# A minibinder against a substrate-binding domain-containing protein

The binder covers an exposed strand edge and the neighbouring helix face of its target, a substrate-binding domain-containing protein from Pseudomonadota. The surface is nonpolar in the middle and charged around the rim.

Target sequence: MSSLTDIESAVIDGRIDVGVVPDHRRSDSLSYTPLFDEEMLLYCGRQHPLFEPRDEPLSWDELRDYDHAGLGFHSPDMEATHRLGLRRQATVNDQEAIATLILSGCYIGFLPDHYAETLLRNGDIRRVVATGSTYDVRFVAIQRRSPAPTRIGEAFLKCLREAHAGAS

Starting binder, 68 residues: MNEEIIKKLEEAYEELEKQGKEPEIRYDKRDRTFIVRDFLEDLEKMLGIDDDEELEEIIRALLKLIMK

This is the structural model for those sequences.
């Protein structure tokens, strides 16, 4: 069960006024406002064969030899996995689960660079550098499409967009 | 500079709790997700703001508090 799915359901049901979530699949029940992008990088854990430092990036063909853990269903992670030809051997529903599989040493996987920062600093994971092994995730604000937004709801979205316009 | 606005927001939140409502504002820095529940429409009514610029100033203050 994914917190993203729970947030979307709650917005559709009117239990939440506004949610901010990754853009992945559109619903006719929601309206979407772009806010910012987040960079996703590829990582491995301490016990993984790729943890040893390398002088040069891995080739695209070399990446295919390693098991990948990623997000399920159609997502930017799944699209990046397909584009790179990665061997998806584990599918999970959130970033914490991906991080857990990376830490096991058995998988490579994408994490947001800000999420990975502490793990990198502690030496628990390392970047897997290969040509084209990054992607961006767009984040959007979601609201019910109906009823139409209130005056304060529109102002909130305007201010939220402005808060992110400076490339936080 | 925005101390009066912050005080108004805190008073509005407390008043909603006294009325038995369950306002919730939650920001998760790990996932960069957040929600706002049971707060926006009631805030507008409680403050009685007719000026769009004043409304936006209050919202900017709210966002600074949420996203700190």
């Amino acid at each position: 069960m994914s917190s993203l799915t729970d947030i979307e359901s709650a917005v559709i049901d009117g239990r939440i006024d506004v949610g901010v979530v990754p853009d992945h699949r559109r619903s006719d029940s929601l309206s979407y406002t772009p806010l910012f992008d987040e960079e996703m990088l590829l990582y491995c854990g301490r016990q993984h064969p790729l943890f040893e430092p390398r002088d040069e990036p891995l080739s695209w063909d070399e990446l295919r030899d390693y098991d990948h853990a990623g997000l399920g269903f159609h997502s930017p992670d799944m699209e990046a996995t397909h584009r790179l030809g990665l061997r998806r051997q584990a599918t999970v529903n959130d970033q914490e689960a991906i991080a857990t599989l990376i830490l096991s040493g058995c998988y490579i996987g994408f994490l947001p660079d800000h999420y990975a920062e502490t793990l990198l600093r502690n030496g628990d994971i390392r970047r897997v550098v290969a040509t084209g092994s990054t992607y961006d995730v767009r984040f959007v604000a979601i609201q019910r499409r109906s009823p139409a937004p209130t005056r304060i709801g529109e102002a909130f979205l305007k201010c939220l967009r402005e808060a992110h316009a400076g490339a936080s | 500079m925005n101390e009066e606005i912050i005080k108004k927001l805190e008073e509005a939140y407390e008043e909603l709790e006294k009325q038995g409502k369950e306002p919730e504002i939650r920001y998760d820095k790990r996932d960069r997700t957040f929600i706002v529940r049971d707060f926006l429409e009631d805030l507008e009514k409680m403050l009685g703001i007719d000026d769009d610029e004043e409304l936006e100033e209050i919202i900017r203050a709210l966002l600074k508090l949420i996203m700190k």

The binder's second strand pairs with target D17, V18 and V20, while its second and third helices lie against the target helix running from R151 to H164. All structures and binding effects described here are computed predictions, not experimental measurements. Each variant is compared with the parent sequence, the best design up to that point. Swaps are always in the binder, and the partners they touch are in the target.

## 1. L40E, L55I, L62K

L40 rests on target F156, L55 lies against R151, I152 and A155, and L62 only grazes F156. The variant ranks lower and is dropped. I55 keeps only faint contact, and K62 has no stable partner. E40 sits near target D17, so charge repulsion probably contributes.

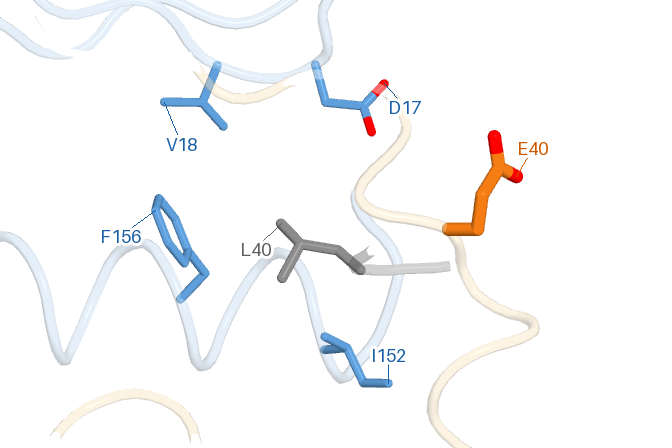
L40E beside target D17, V18, I152 and F156, with the old side chain gray, the new one orange and target residues blue. These views use one predicted model apiece and draw its polar contacts as dashes; the description keeps to bonds found in a majority of the models.

## 2. L55F, E56P, I59E

On the third helix, L55 covers target I152, E56 forms a salt bridge with K158, and I59 contacts A155, F156 and C159. Predicted affinity decreases sharply. No reliable placement emerges, plausibly because proline disrupts the helix and glutamate brings charge into a nonpolar patch.

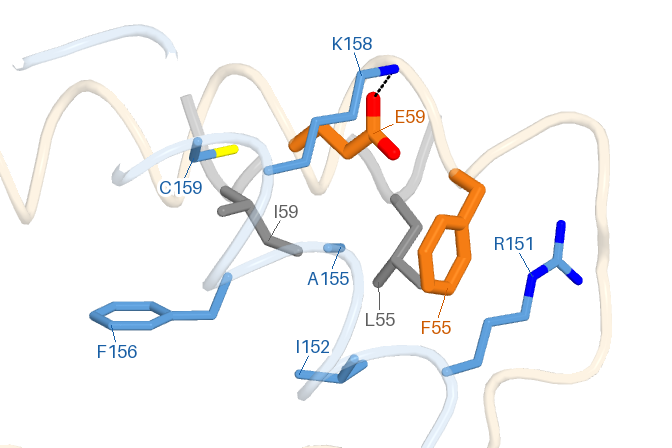
I59E and L55F with target I152, A155, F156 and C159.

## 3. E44R, D51E, M67P

E44 pairs with target R151, D51 brushes the same arginine, and M67 leans on H164. This combination ranks far lower, and its position on the target is uncertain. Putting arginine opposite R151 is a likely cause, though the swaps are not separated.

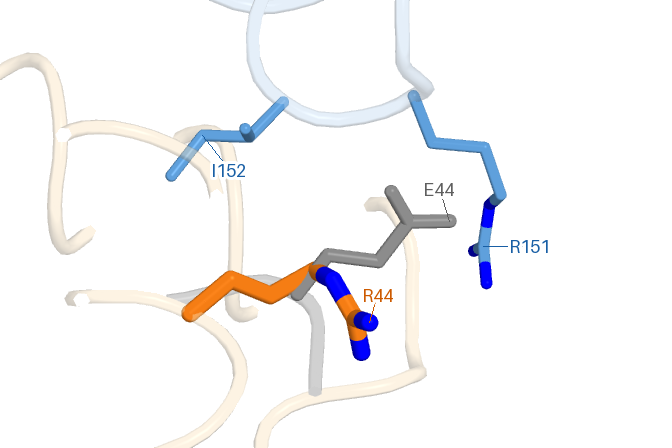
E44R with target R151 and I152.

## 4. K29E, L63W

K29 just reaches target H114, while L63 nests among F156, C159 and L160. The pair is expected to hurt badly. There is no dependable complex to inspect, but tryptophan may be too large for the leucine's site.

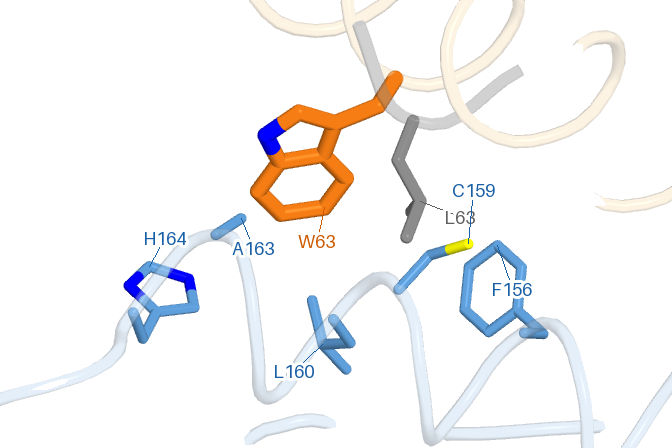
L63W with target F156, C159, L160, A163 and H164.

## 5. E41K, L55H, M67Q

E41 contacts target T150, L55 spans R151, I152 and A155, and M67 meets H164. The variant is predicted to bind much worse and finds no settled orientation. Making two nonpolar contacts more polar could loosen the third helix's hold.

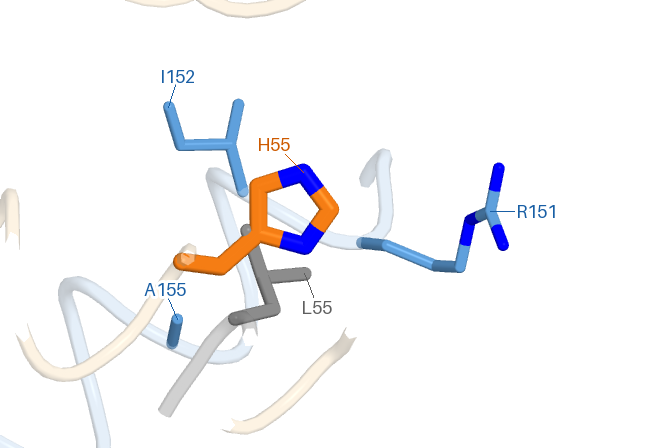
L55H with target R151, I152 and A155.

## 6. L40H, D51E

L40 sits on target F156, and D51 lies at the fringe of R151. Predicted affinity decreases. H40 only skims I152, E51 stays peripheral, and binder F34 loses its backbone hydrogen bond to V20. Histidine may replace the leucine's nonpolar contact poorly here.

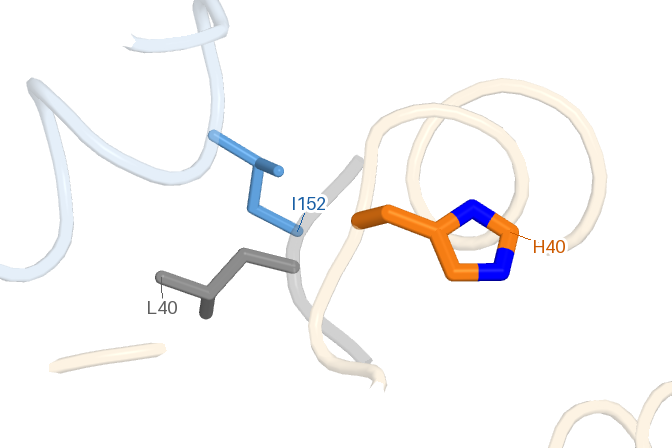
L40H near target I152, with the old binder laid onto the new pose.

## 7. I25V, R37K, E44G

I25 has no regular target partner, R37 lies on target R15, and E44 bridges to R151 and touches I152. The ranking is essentially unchanged, so the starting design remains the parent sequence. V25 stays off the interface, and K37 and G44 make only glancing contacts. The salt bridge appears dispensable in this setting.

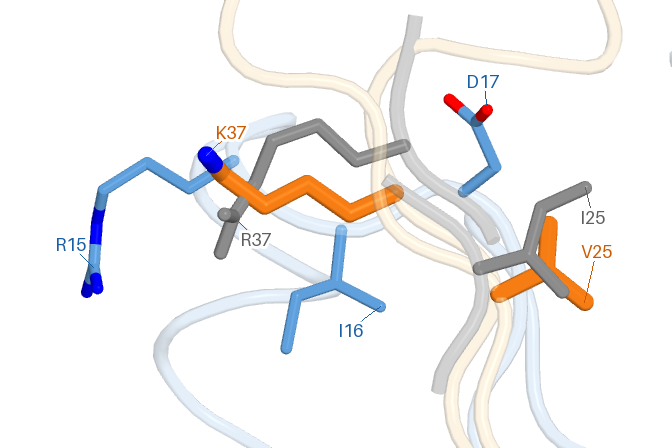
R37K and I25V with target R15, I16 and D17.

## 8. D31N, R37K, I59V

D31 lightly touches target Q95 and F139, R37 contacts R15, and I59 covers A155, F156 and C159. This variant ranks higher and becomes the parent sequence. V59 keeps those partners and adds I152, while N31 and K37 make only marginal contact. These small differences do not clearly explain the gain.

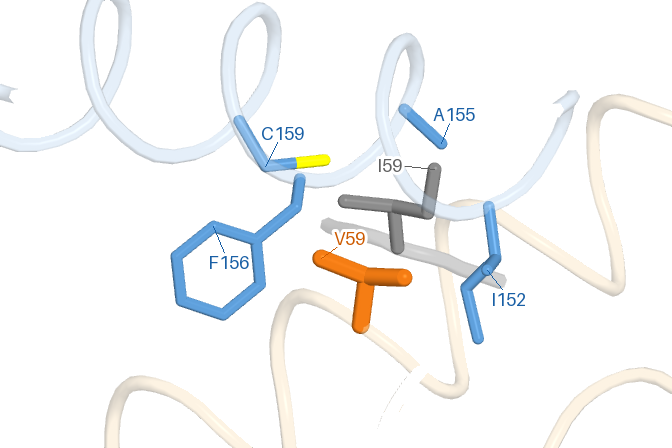
I59V with target I152, A155, F156 and C159.

## 9. Y13F, F34M, L40F, D52M

Y13 is off the interface, and F34 contacts target V20, F156 and L160. L40 now touches D17 as well as F156, and D52 pairs with R151. Predicted affinity increases, and all four swaps are carried forward.

F40 spreads across D17, V18, I152, G153 and F156, keeping the backbone bond to D17. M34 preserves the strand pairing, M52 trades the salt bridge for contact with A155, and F13 stays clear. The ring filling the space between the target's strand and helix is the most plausible contributor, although it is not tested alone.

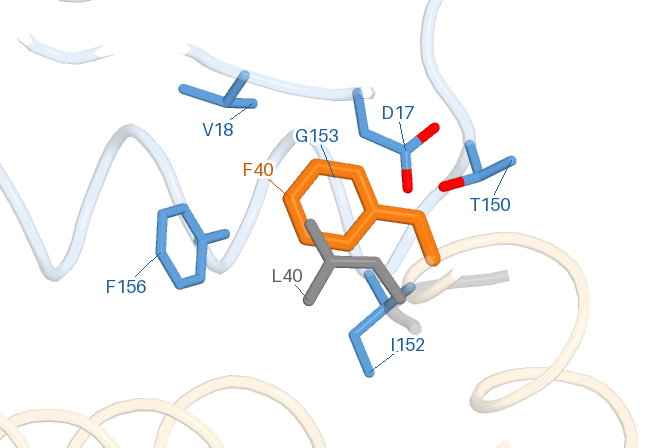
L40F with target D17, V18, I152, G153 and F156.

## 10. L55Y, L63K

L55 lies against target R151 and I152, and L63 against F156, C159 and L160. The result ranks far below the parent sequence, with no well-defined binding mode. A bulky ring at one site and a charge at the other probably both fit this helix face badly.

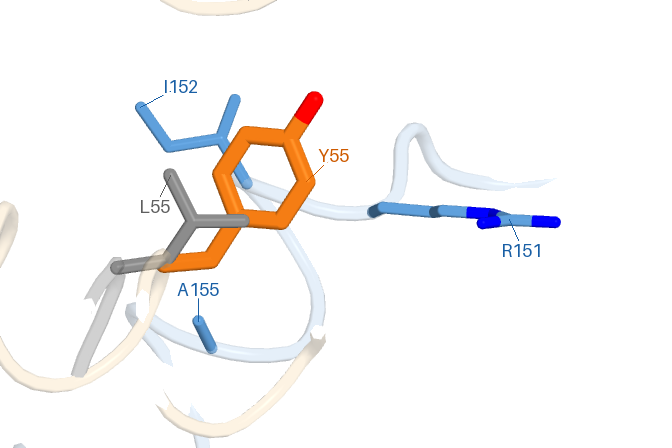
L55Y with target R151, I152 and A155.

## 11. R32W, F40N, V59M

R32 contacts target F36 and H114 and pairs with E38, F40 spans strand and helix, and V59 sits by F156 and C159. Predicted affinity holds about level, and the swaps are not kept. N40 gives up most of the ring's contacts, W32 lies on F36, P112 and F139, and M59 retains the valine's partners. Gains elsewhere may offset a loss at position 40.

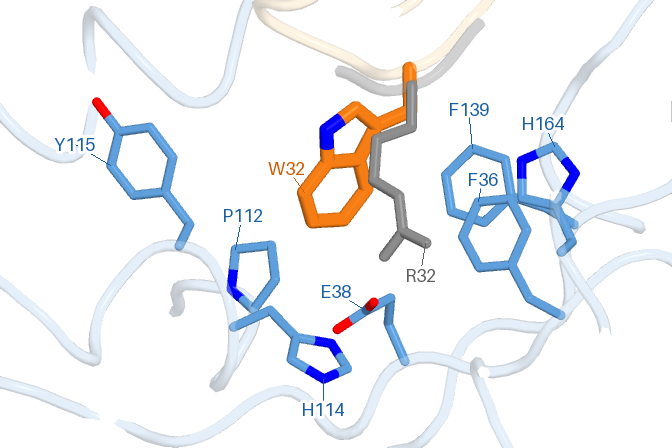
R32W with target F36, E38, P112, H114 and F139.

## 12. N31M, R32Y, E56W

N31 grazes target Q95 and F139, while R32 and E56 form salt bridges with E38 and K158, respectively. The variant is predicted to bind far worse and cannot be placed reliably. Since position 32 accepted an aromatic ring in variant 11, suspicion leans toward E56W or N31M.

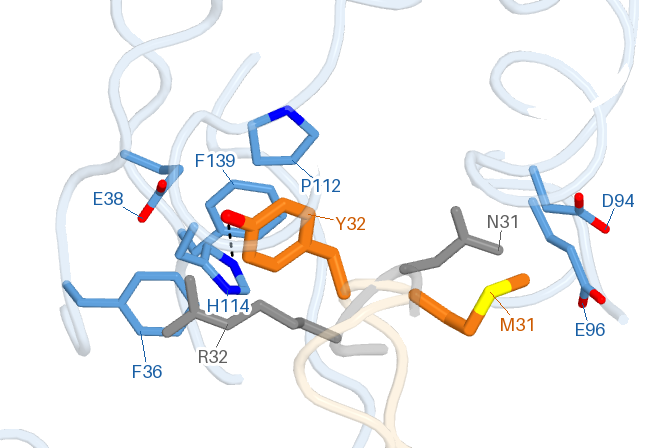
R32Y and N31M with target F36, E38, H114 and F139.

## 13. F40W, E44G, M46A

F40 sits between target V18 and F156, E44 hydrogen-bonds to the backbone of R151 and I152, and M46 has no consistent partner. Together these swaps are expected to hurt. W40 loses V18, G153 and the bond to D17, G44 loses both hydrogen bonds, and A46 remains unengaged. Glycine was tolerated in variant 7, which points toward tryptophan, but E44 had different contacts then.

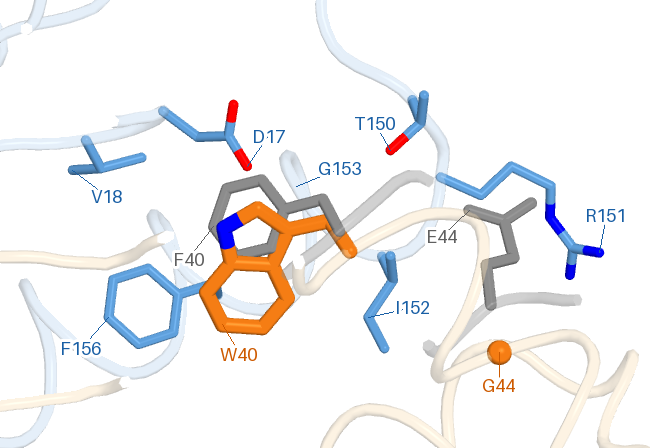
F40W and E44G with target D17, V18, R151, I152 and F156.

## 14. D38L, V59I

D38 bonds through its backbone to target D17, and V59 touches I152, A155, F156 and C159. The pair is predicted to bind better and gives the new parent sequence. L38 keeps the backbone bond and reaches F156, while I59 returns to its original contacts. Replacing an acid beside D17 with a nonpolar side chain is the likelier benefit, since both valine and isoleucine at 59 appear in improved variants.

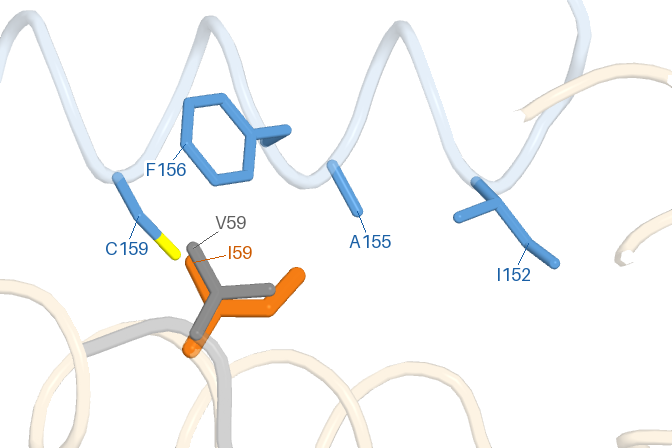
V59I with target I152, A155, F156 and C159.

## 15. V36A, E44R, R60K, L63S

V36 rests on target V18 and F156, E44 pairs with R151, R60 pairs with E162, and L63 covers F156, C159 and L160. Predicted affinity decreases steeply. A36 keeps only the strand hydrogen bonds, S63 keeps only C159, and both salt bridges disappear. Thinner packing around F156 probably compounds the lost charge pairing.

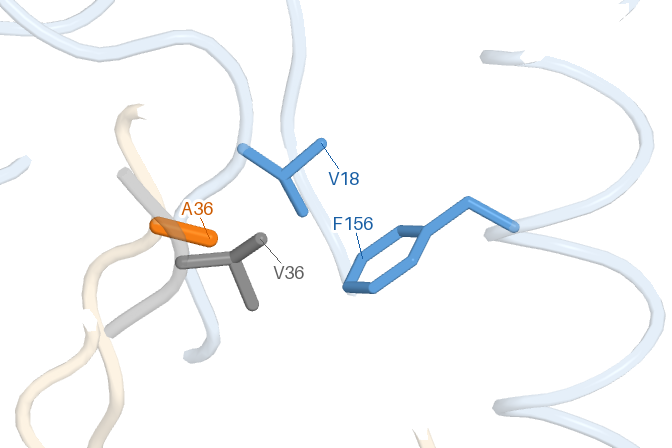
V36A with target V18 and F156.

## 16. L43K, E44K, R60Q, L63F

L43 brushes target I152, E44 and R60 bridge to R151 and E162, and L63 occupies its site by L160. This variant ranks lower and is set aside. F63 adds A163 and Q60 hydrogen-bonds to E162, but neither lysine holds a target contact. Losing the interactions of E44 is a reasonable explanation.

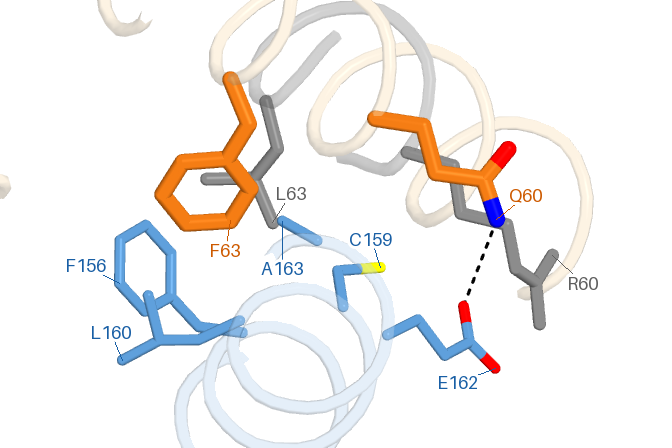
L63F and R60Q with target F156, C159, L160, E162 and A163.

## The final design and what the target wants

Variant 14 is the best overall and ranks far higher than the start, with a confidently predicted interface. It carries Y13F, D31N, F34M, R37K, D38L, L40F and D52M, with position 59 back at isoleucine.

Final sequence: MNEEIIKKLEEAFEELEKQGKEPEIRYDKRNRTMIVKLFFEDLEKMLGIDDMEELEEIIRALLKLIMK

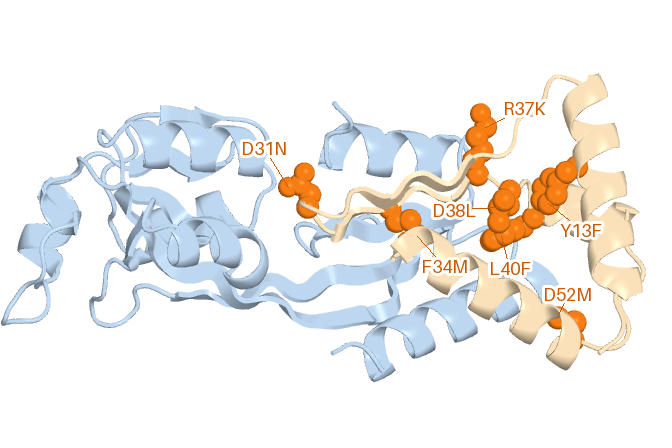
The final complex, with the target pale blue, the binder pale orange and side chains that differ from the start as orange spheres.

Because the swaps came in groups, preferences at single positions are inferences. The predictions favor backbone pairing from binder positions 34 and 36 to target D17, V18 and V20, with nonpolar side chains gathered around target F156. That means valine at binder position 36, leucine at 38 and 63, and isoleucine or a similar side chain at 59. Phenylalanine makes the broadest contact at 40, though asparagine is tolerated in one combination, and leucine suits 55, against target I152.

At the rim, the predictions favor keeping binder E44, E56 and R60 opposite target R151, K158 and E162. They argue against a positive charge at 44, acids beside target D17, rings at 55, charges at 59 or 63, much larger or smaller side chains at 63, and proline in the third helix.